# Nanobody variants against a DUF4926 domain-containing protein

The target was a bacterial DUF4926 domain-containing protein.

Target sequence: MKLLDIVALTEDLPEQQLCKGQVGTIVEVYDFENFEVEFVDLQGKTYAVETLSANQVIHLHYQRLSRSTK

Starting nanobody sequence: EVQLVESGGGLVQPGGSLTLSCAASGFTSIIGAMAWYRQAPGKKRELVAYILSSGYIWYMKSVKGRFTISRDNAKNSVYLQMNSLRAEDTAVYYCAARRLLESYLYWGQGTLVTVSS

Computed backbone of the complex, before any changes:
Amino acid sequence: MKLLDIVALTEDLPEQQLCKGQVGTIVEVYDFENFEVEFVDLQGKTYAVETLSANQVIHLHYQRLSRSTK
Amino acid sequence: EVQLVESGGGLVQPGGSLTLSCAASGFTSIIGAMAWYRQAPGKKRELVAYILSSGYIWYMKSVKGRFTISRDNAKNSVYLQMNSLRAEDTAVYYCAARRLLESYLYWGQGTLVTVSS
């Protein structure tokens, strides 16, 4: 996971009023397990910012994964 | 048709300043992120700074305090003010942008910045 990656929640976060499937952007990477996610509405307005772990989100991919050359 | 056009590159002495500009056209929806990347000869392209539609700004460590990113949403433009330039800042600088909550980046053709005495 890296800066500007688009991610979706894999679980509900009811205390933050967030649900599985909500889409956000990684805006800070603290370490390989912890990062900050900004959630915006369709007008680009922030409605939540949460520190999340890698198991709470899934990275959304636009195209096929690259093949590593040995 | 989406287009990103960079300008402002050139030759400058160490310690000097340049302002890069990038104008986006052909976006019919909100531009969610605008960013500057750079690529020096023989190196991978690296993210320099970005600014989100929310106003959130990020800089890479080596440029923080020297570079300032800004955007003008009315003009769909992003700017990079580069101060205290060093030889290691020499690169082709690329503007990038994407629609809100989309992962596909549109790229400009790049503008060369050379820092040399």

All structures and binding outcomes described here were computed, and none was measured in an assay.

## 1. Tyr56→Arg/Ser103→Pro

Tyr56→Arg/Ser103→Pro was predicted to stabilize the complex relative to the start and became the template. In CDR2, Arg56 still lay against target Val27 but exchanged tyrosine's hydrogen bond to target Glu28 for a salt bridge with Glu36. In CDR3, serine had only grazed the target, whereas Pro103 nestled against its Ile6, Leu60 and Tyr62. Either mutation could have contributed.

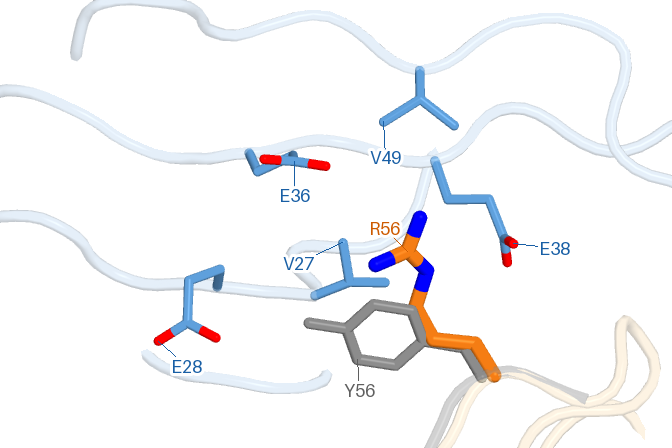
Tyr56→Arg, with the old side chain gray, the new one orange, and target residues including Val27, Glu28 and Glu36 blue. The close-ups each come from a single predicted structure, whose polar contacts are dashed; a bond that most other predictions lack is treated as absent in the text.

## 2. Leu101→Tyr/Pro103→Trp

The CDR3 pair Leu101→Tyr/Pro103→Trp was predicted to diminish binding and was dropped. Tyr101 met target Leu42 instead of Val23 and Val40, while Trp103 kept target Ile6 and Leu60 but lost Tyr62. One or both aromatic side chains may have been too bulky.

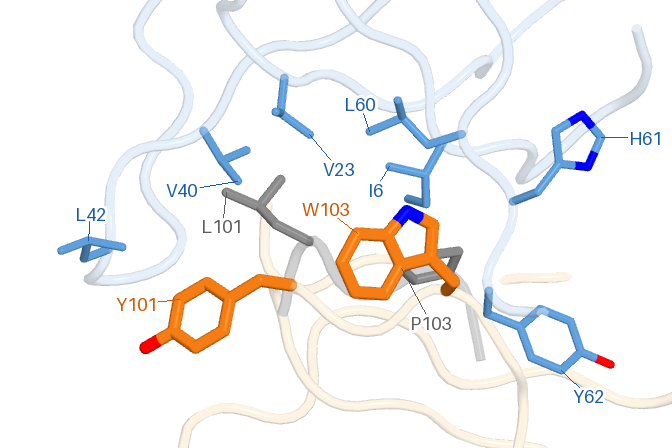
Leu101→Tyr/Pro103→Trp with target Ile6, Val23, Val40, Leu42, Leu60 and Tyr62.

## 3. Arg56→Gly

Arg56→Gly was predicted to destabilize the complex, so arginine stayed. Glycine gave up both the packing against target Val27 and the salt bridge to Glu36. Renewed contact between binder Tyr50 and target Leu3 apparently could not compensate.

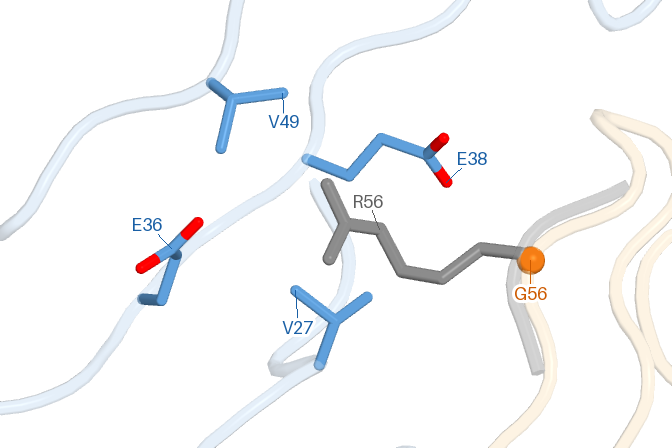
Arg56→Gly with target Val27, Glu36, Glu38 and Val49.

## 4. Arg98→Gly/Leu101→Lys

Predicted binding diminished sharply with Arg98→Gly/Leu101→Lys, and the pair was discarded. In the template's CDR3, Arg98 hydrogen-bonded to the target's Leu4 backbone and leaned on Leu4 and Ile6, while Leu101 covered target Val23 and Val40. The variant could not be placed reliably, so a looser loop or a charge beside the valines remained only possible explanations.

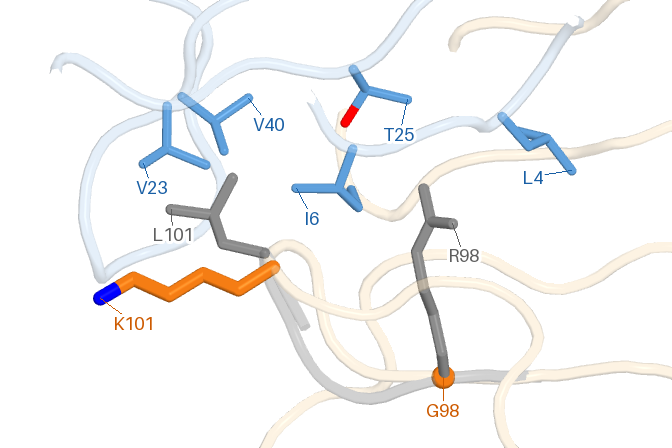
Arg98→Gly/Leu101→Lys laid onto the template's pose, with target Leu4, Ile6, Val23 and Val40.

## 5. Tyr50→Trp

In CDR2, Tyr50→Trp was predicted to destabilize the complex and was not kept. Tryptophan still touched target Leu4 and Val27, but the hydrogen bond to the Val27 backbone disappeared, as did contact between binder framework Leu47 and target Leu4. A larger ring seemed a poor substitute for tyrosine's hydroxyl.

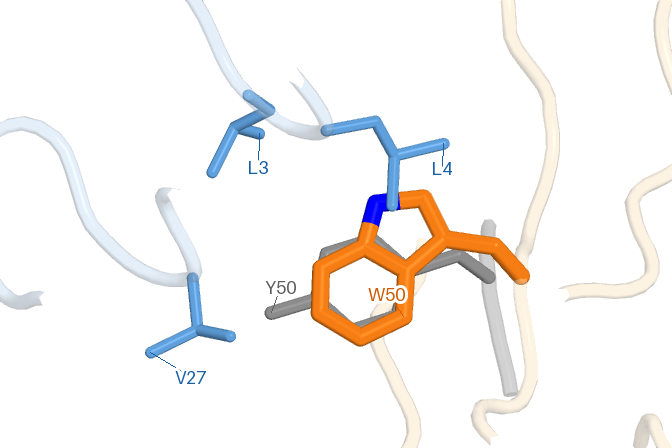
Tyr50→Trp with target Leu3, Leu4 and Val27.

## 6. Leu100→His

Leu100→His diminished predicted binding, leaving the template unchanged. This CDR3 leucine had rested on target Val40, Leu42 and Gly44. Histidine gained a hydrogen bond to the target's Asp41 backbone but lost Gly44. Binder Ser53 also lost its hydrogen bond to target Gly44, and binder Arg98 its packing against target Leu4, which together probably outweighed the gain.

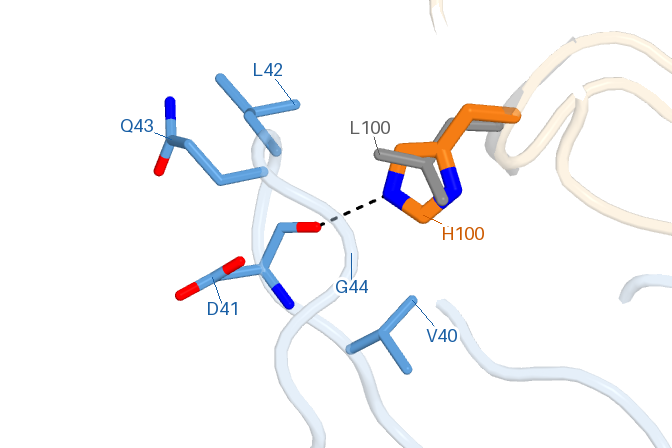
Leu100→His with target Val40, Asp41, Leu42 and Gly44.

## 7. Ser54→Thr

The CDR2 mutation Ser54→Thr was predicted to destabilize the complex and was set aside. Threonine preserved the hydrogen bond to target Glu38 and added packing there. However, binder Ser53 lost its bond to target Gly44, and binder Leu101 no longer reached target Val23, suggesting that the extra methyl shifted the fit.

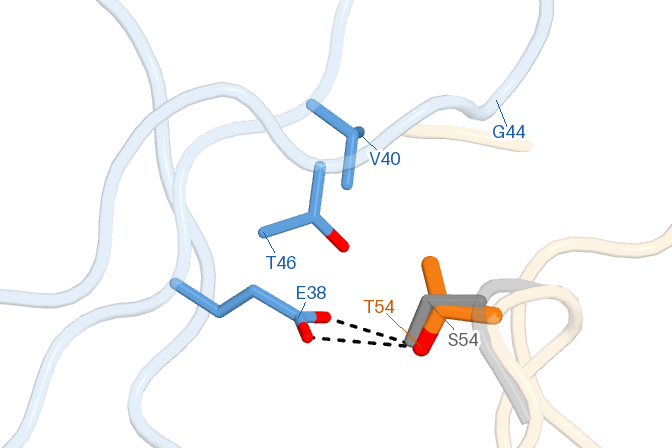
Ser54→Thr with target Glu38, Val40, Gly44 and Thr46.

## 8. Pro103→Ser/Tyr104→Asp

Pro103→Ser/Tyr104→Asp left predicted binding about the same, and the template stood. Ser103 retained target Tyr62 but lost Ile6 and Leu60, while Asp104 traded packing against target Tyr62 for a hydrogen bond to Gln63. Binder Leu101 lost target Val23, but its backbone bonded to target Tyr62. The polar gains may have balanced the lost packing.

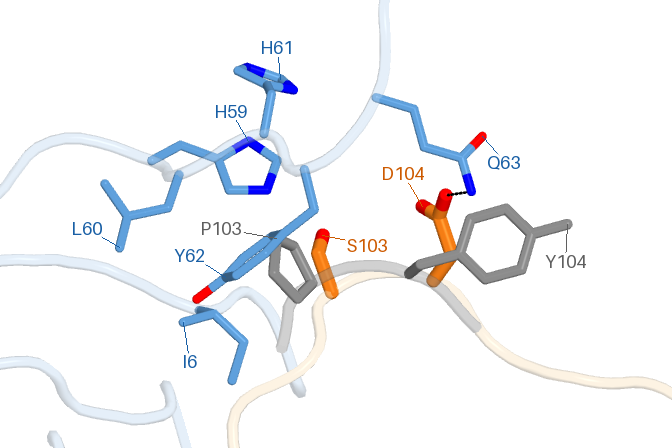
Pro103→Ser/Tyr104→Asp with target Ile6, Leu60, Tyr62 and Gln63.

## 9. Arg56→Asn/Leu100→His

Arg56→Asn/Leu100→His was predicted to destabilize the complex severely and was rejected. No dependable binding geometry emerged. Neutral asparagine could not replace arginine's salt bridge to target Glu36, and His100 had already been unfavorable alone, so the penalties may have compounded.

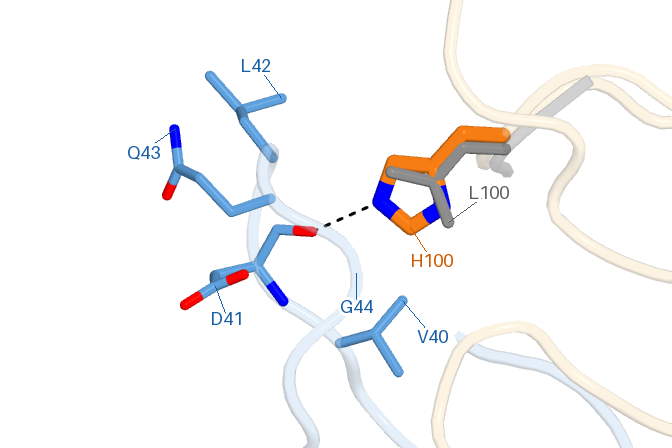
Leu100→His with target Val40, Asp41, Leu42, Gln43 and Gly44.

## 10. Arg56→Tyr

The reversion Arg56→Tyr was predicted to diminish binding, so the template kept arginine. Tyrosine maintained contact with target Val27 but hydrogen-bonded to Glu28 in place of the Glu36 salt bridge. Because binder Pro103 stayed, this trial isolated a benefit from Arg56, plausibly its positive charge beside an acidic patch.

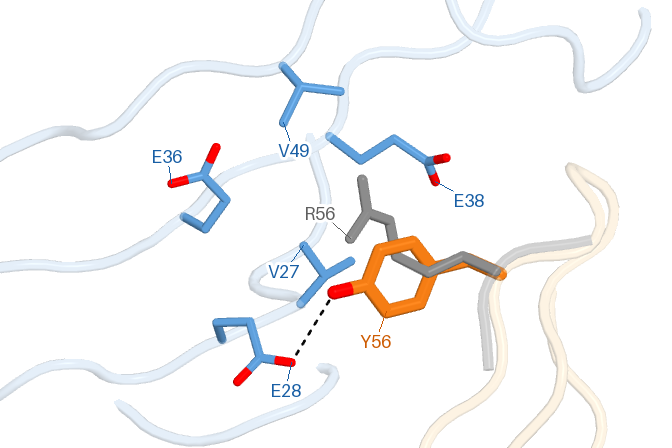
Arg56→Tyr with target Val27, Glu28, Glu36 and Glu38.

## 11. Ser54→Pro

With Ser54→Pro, predicted stability was essentially unchanged, and serine was retained. Proline gave up the hydrogen bond to target Glu38 and settled against Val40, while binder Arg56 gained contact with target Glu38. New packing apparently made that hydrogen bond replaceable.

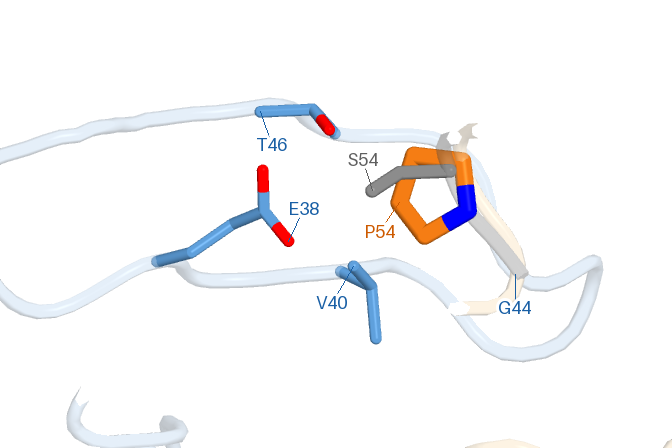
Ser54→Pro with target Glu38, Val40, Gly44 and Thr46.

## 12. Leu101→Met

Leu101→Met made no appreciable difference to predicted binding and was not adopted. Methionine covered target Val23 and Val40, as leucine had, and also reached Asp41 and Leu42. The cost of ordering a more flexible side chain may have cancelled the wider contact.

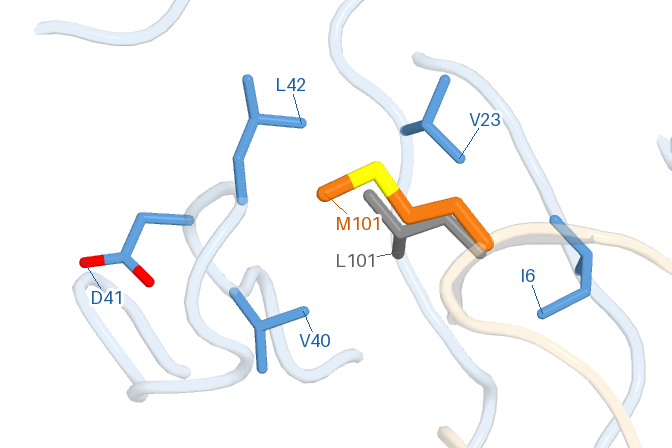
Leu101→Met with target Val23, Val40, Asp41 and Leu42.

## 13. Leu101→Asn

Leu101→Asn was predicted to boost binding and entered the template. Asparagine stayed against target Val23, lost Val40 and formed no new hydrogen bond to the target. The contacts did not explain the gain, though an effect on CDR3 shape or solvation was conceivable.

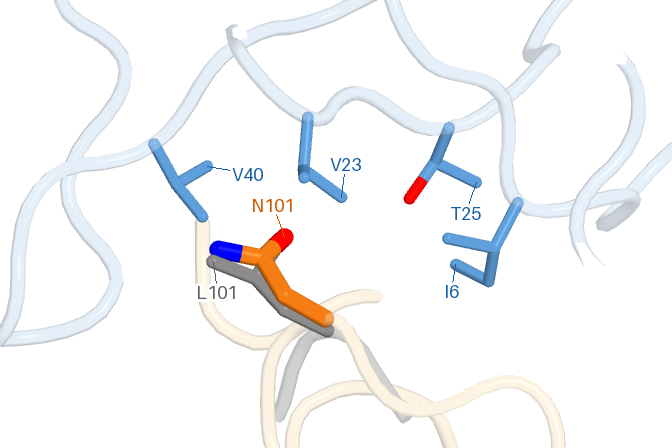
Leu101→Asn with target Ile6, Val23, Thr25 and Val40.

## 14. Ser53→Gln

Ser53→Gln destabilized the modelled complex and was not carried forward. Like serine, glutamine touched target Gly44 and hydrogen-bonded to its backbone. Next door, however, binder Ser54 lost its backbone-to-backbone bond with that glycine, suggesting that the longer side chain nudged CDR2 away.

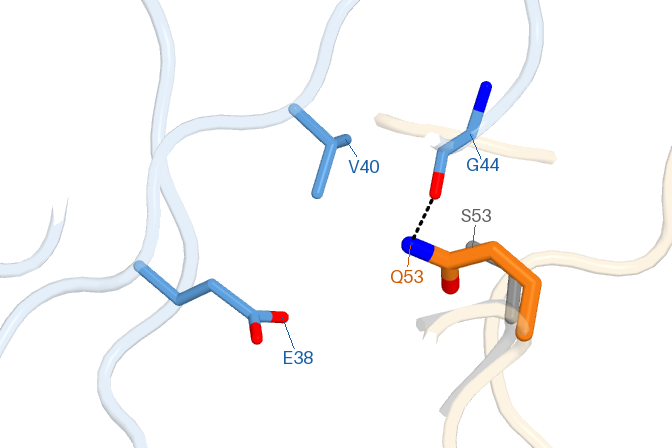
Ser53→Gln with target Glu38, Val40 and Gly44.

## 15. Tyr50→Glu

Tyr50→Glu was predicted to diminish binding greatly, and tyrosine remained. The variant's position on the target was too uncertain to assign contacts. Glutamate removed the ring that had covered target Leu4 and Val27 and the hydroxyl available to the Val27 backbone. Its charge probably also suited that nonpolar patch poorly.

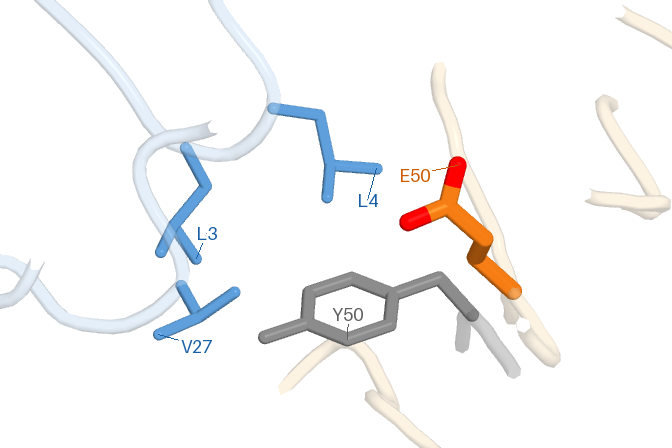
Tyr50→Glu with target Leu3, Leu4 and Val27.

## 16. Arg98→Asn

Arg98→Asn was predicted to stabilize the complex and was kept. Asparagine only brushed target Ile6, giving up arginine's packing and its hydrogen bond to the target's Leu4 backbone. Meanwhile, CDR1 Ala33 gained contact with target Leu4, and binder Pro103 with target His61. The shorter side chain may have let the surrounding loops settle closer.

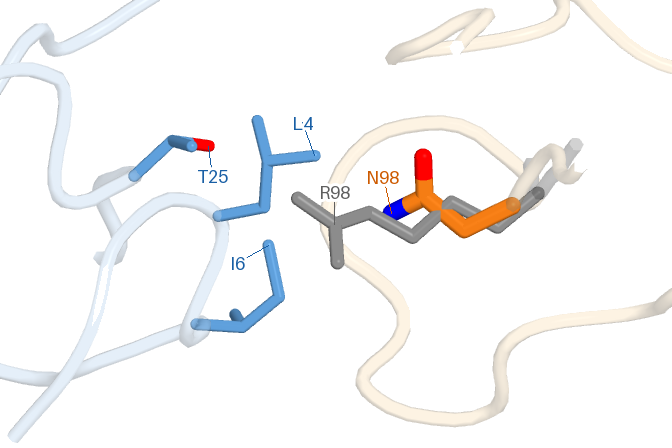
Arg98→Asn with target Leu4, Ile6 and Thr25.

## The final design

The best design carried Tyr56→Arg/Arg98→Asn/Leu101→Asn/Ser103→Pro. Together, these mutations were predicted to boost binding greatly over the start, and the interface was modelled with confidence.

Final nanobody sequence: EVQLVESGGGLVQPGGSLTLSCAASGFTSIIGAMAWYRQAPGKKRELVAYILSSGRIWYMKSVKGRFTISRDNAKNSVYLQMNSLRAEDTAVYYCAANRLNEPYLYWGQGTLVTVSS

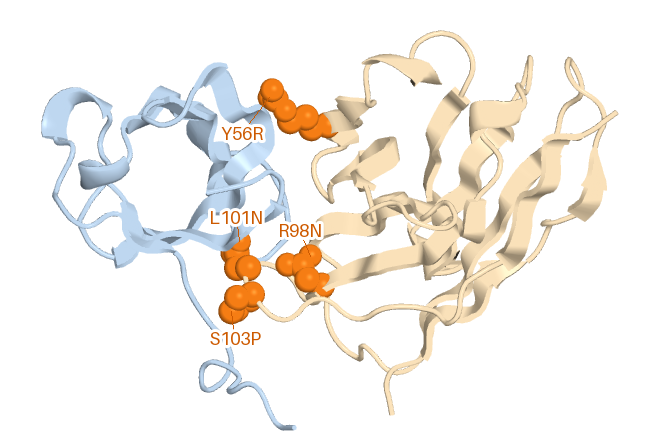
The whole final complex, with the target pale blue, the binder pale orange and side chains that differ from the start as orange spheres.

## What this target wants from a binder

In CDR2, the predictions favored tyrosine at 50, whose ring and hydroxyl matched target Leu4 and Val27, and arginine at 56, which lay across target Val27 and paired with Glu36. They also favored compact residues near target Gly44: serine at 53, and serine or proline at 54.

In CDR3, they favored nonpolar leucine at 100 against target Val40, Leu42 and Gly44, and asparagine at 98 and 101 despite its sparse contacts. Binder Pro103 fitted the target patch around Ile6, Leu60 and Tyr62, although its contribution was never isolated and Ser103 with Asp104 did about as well. Binder Ile30, Ala33, Leu47 and Trp58 also touched the target but were never varied.

The predictions argued against glutamate or tryptophan at binder position 50, glutamine at 53, threonine at 54, glycine or tyrosine at 56, and histidine at 100. Tyr101 with Trp103, Gly98 with Lys101, and Asn56 with His100 were disfavored as pairs. Added contact at a mutated residue was a poor guide to predicted binding, particularly when contacts elsewhere were lost.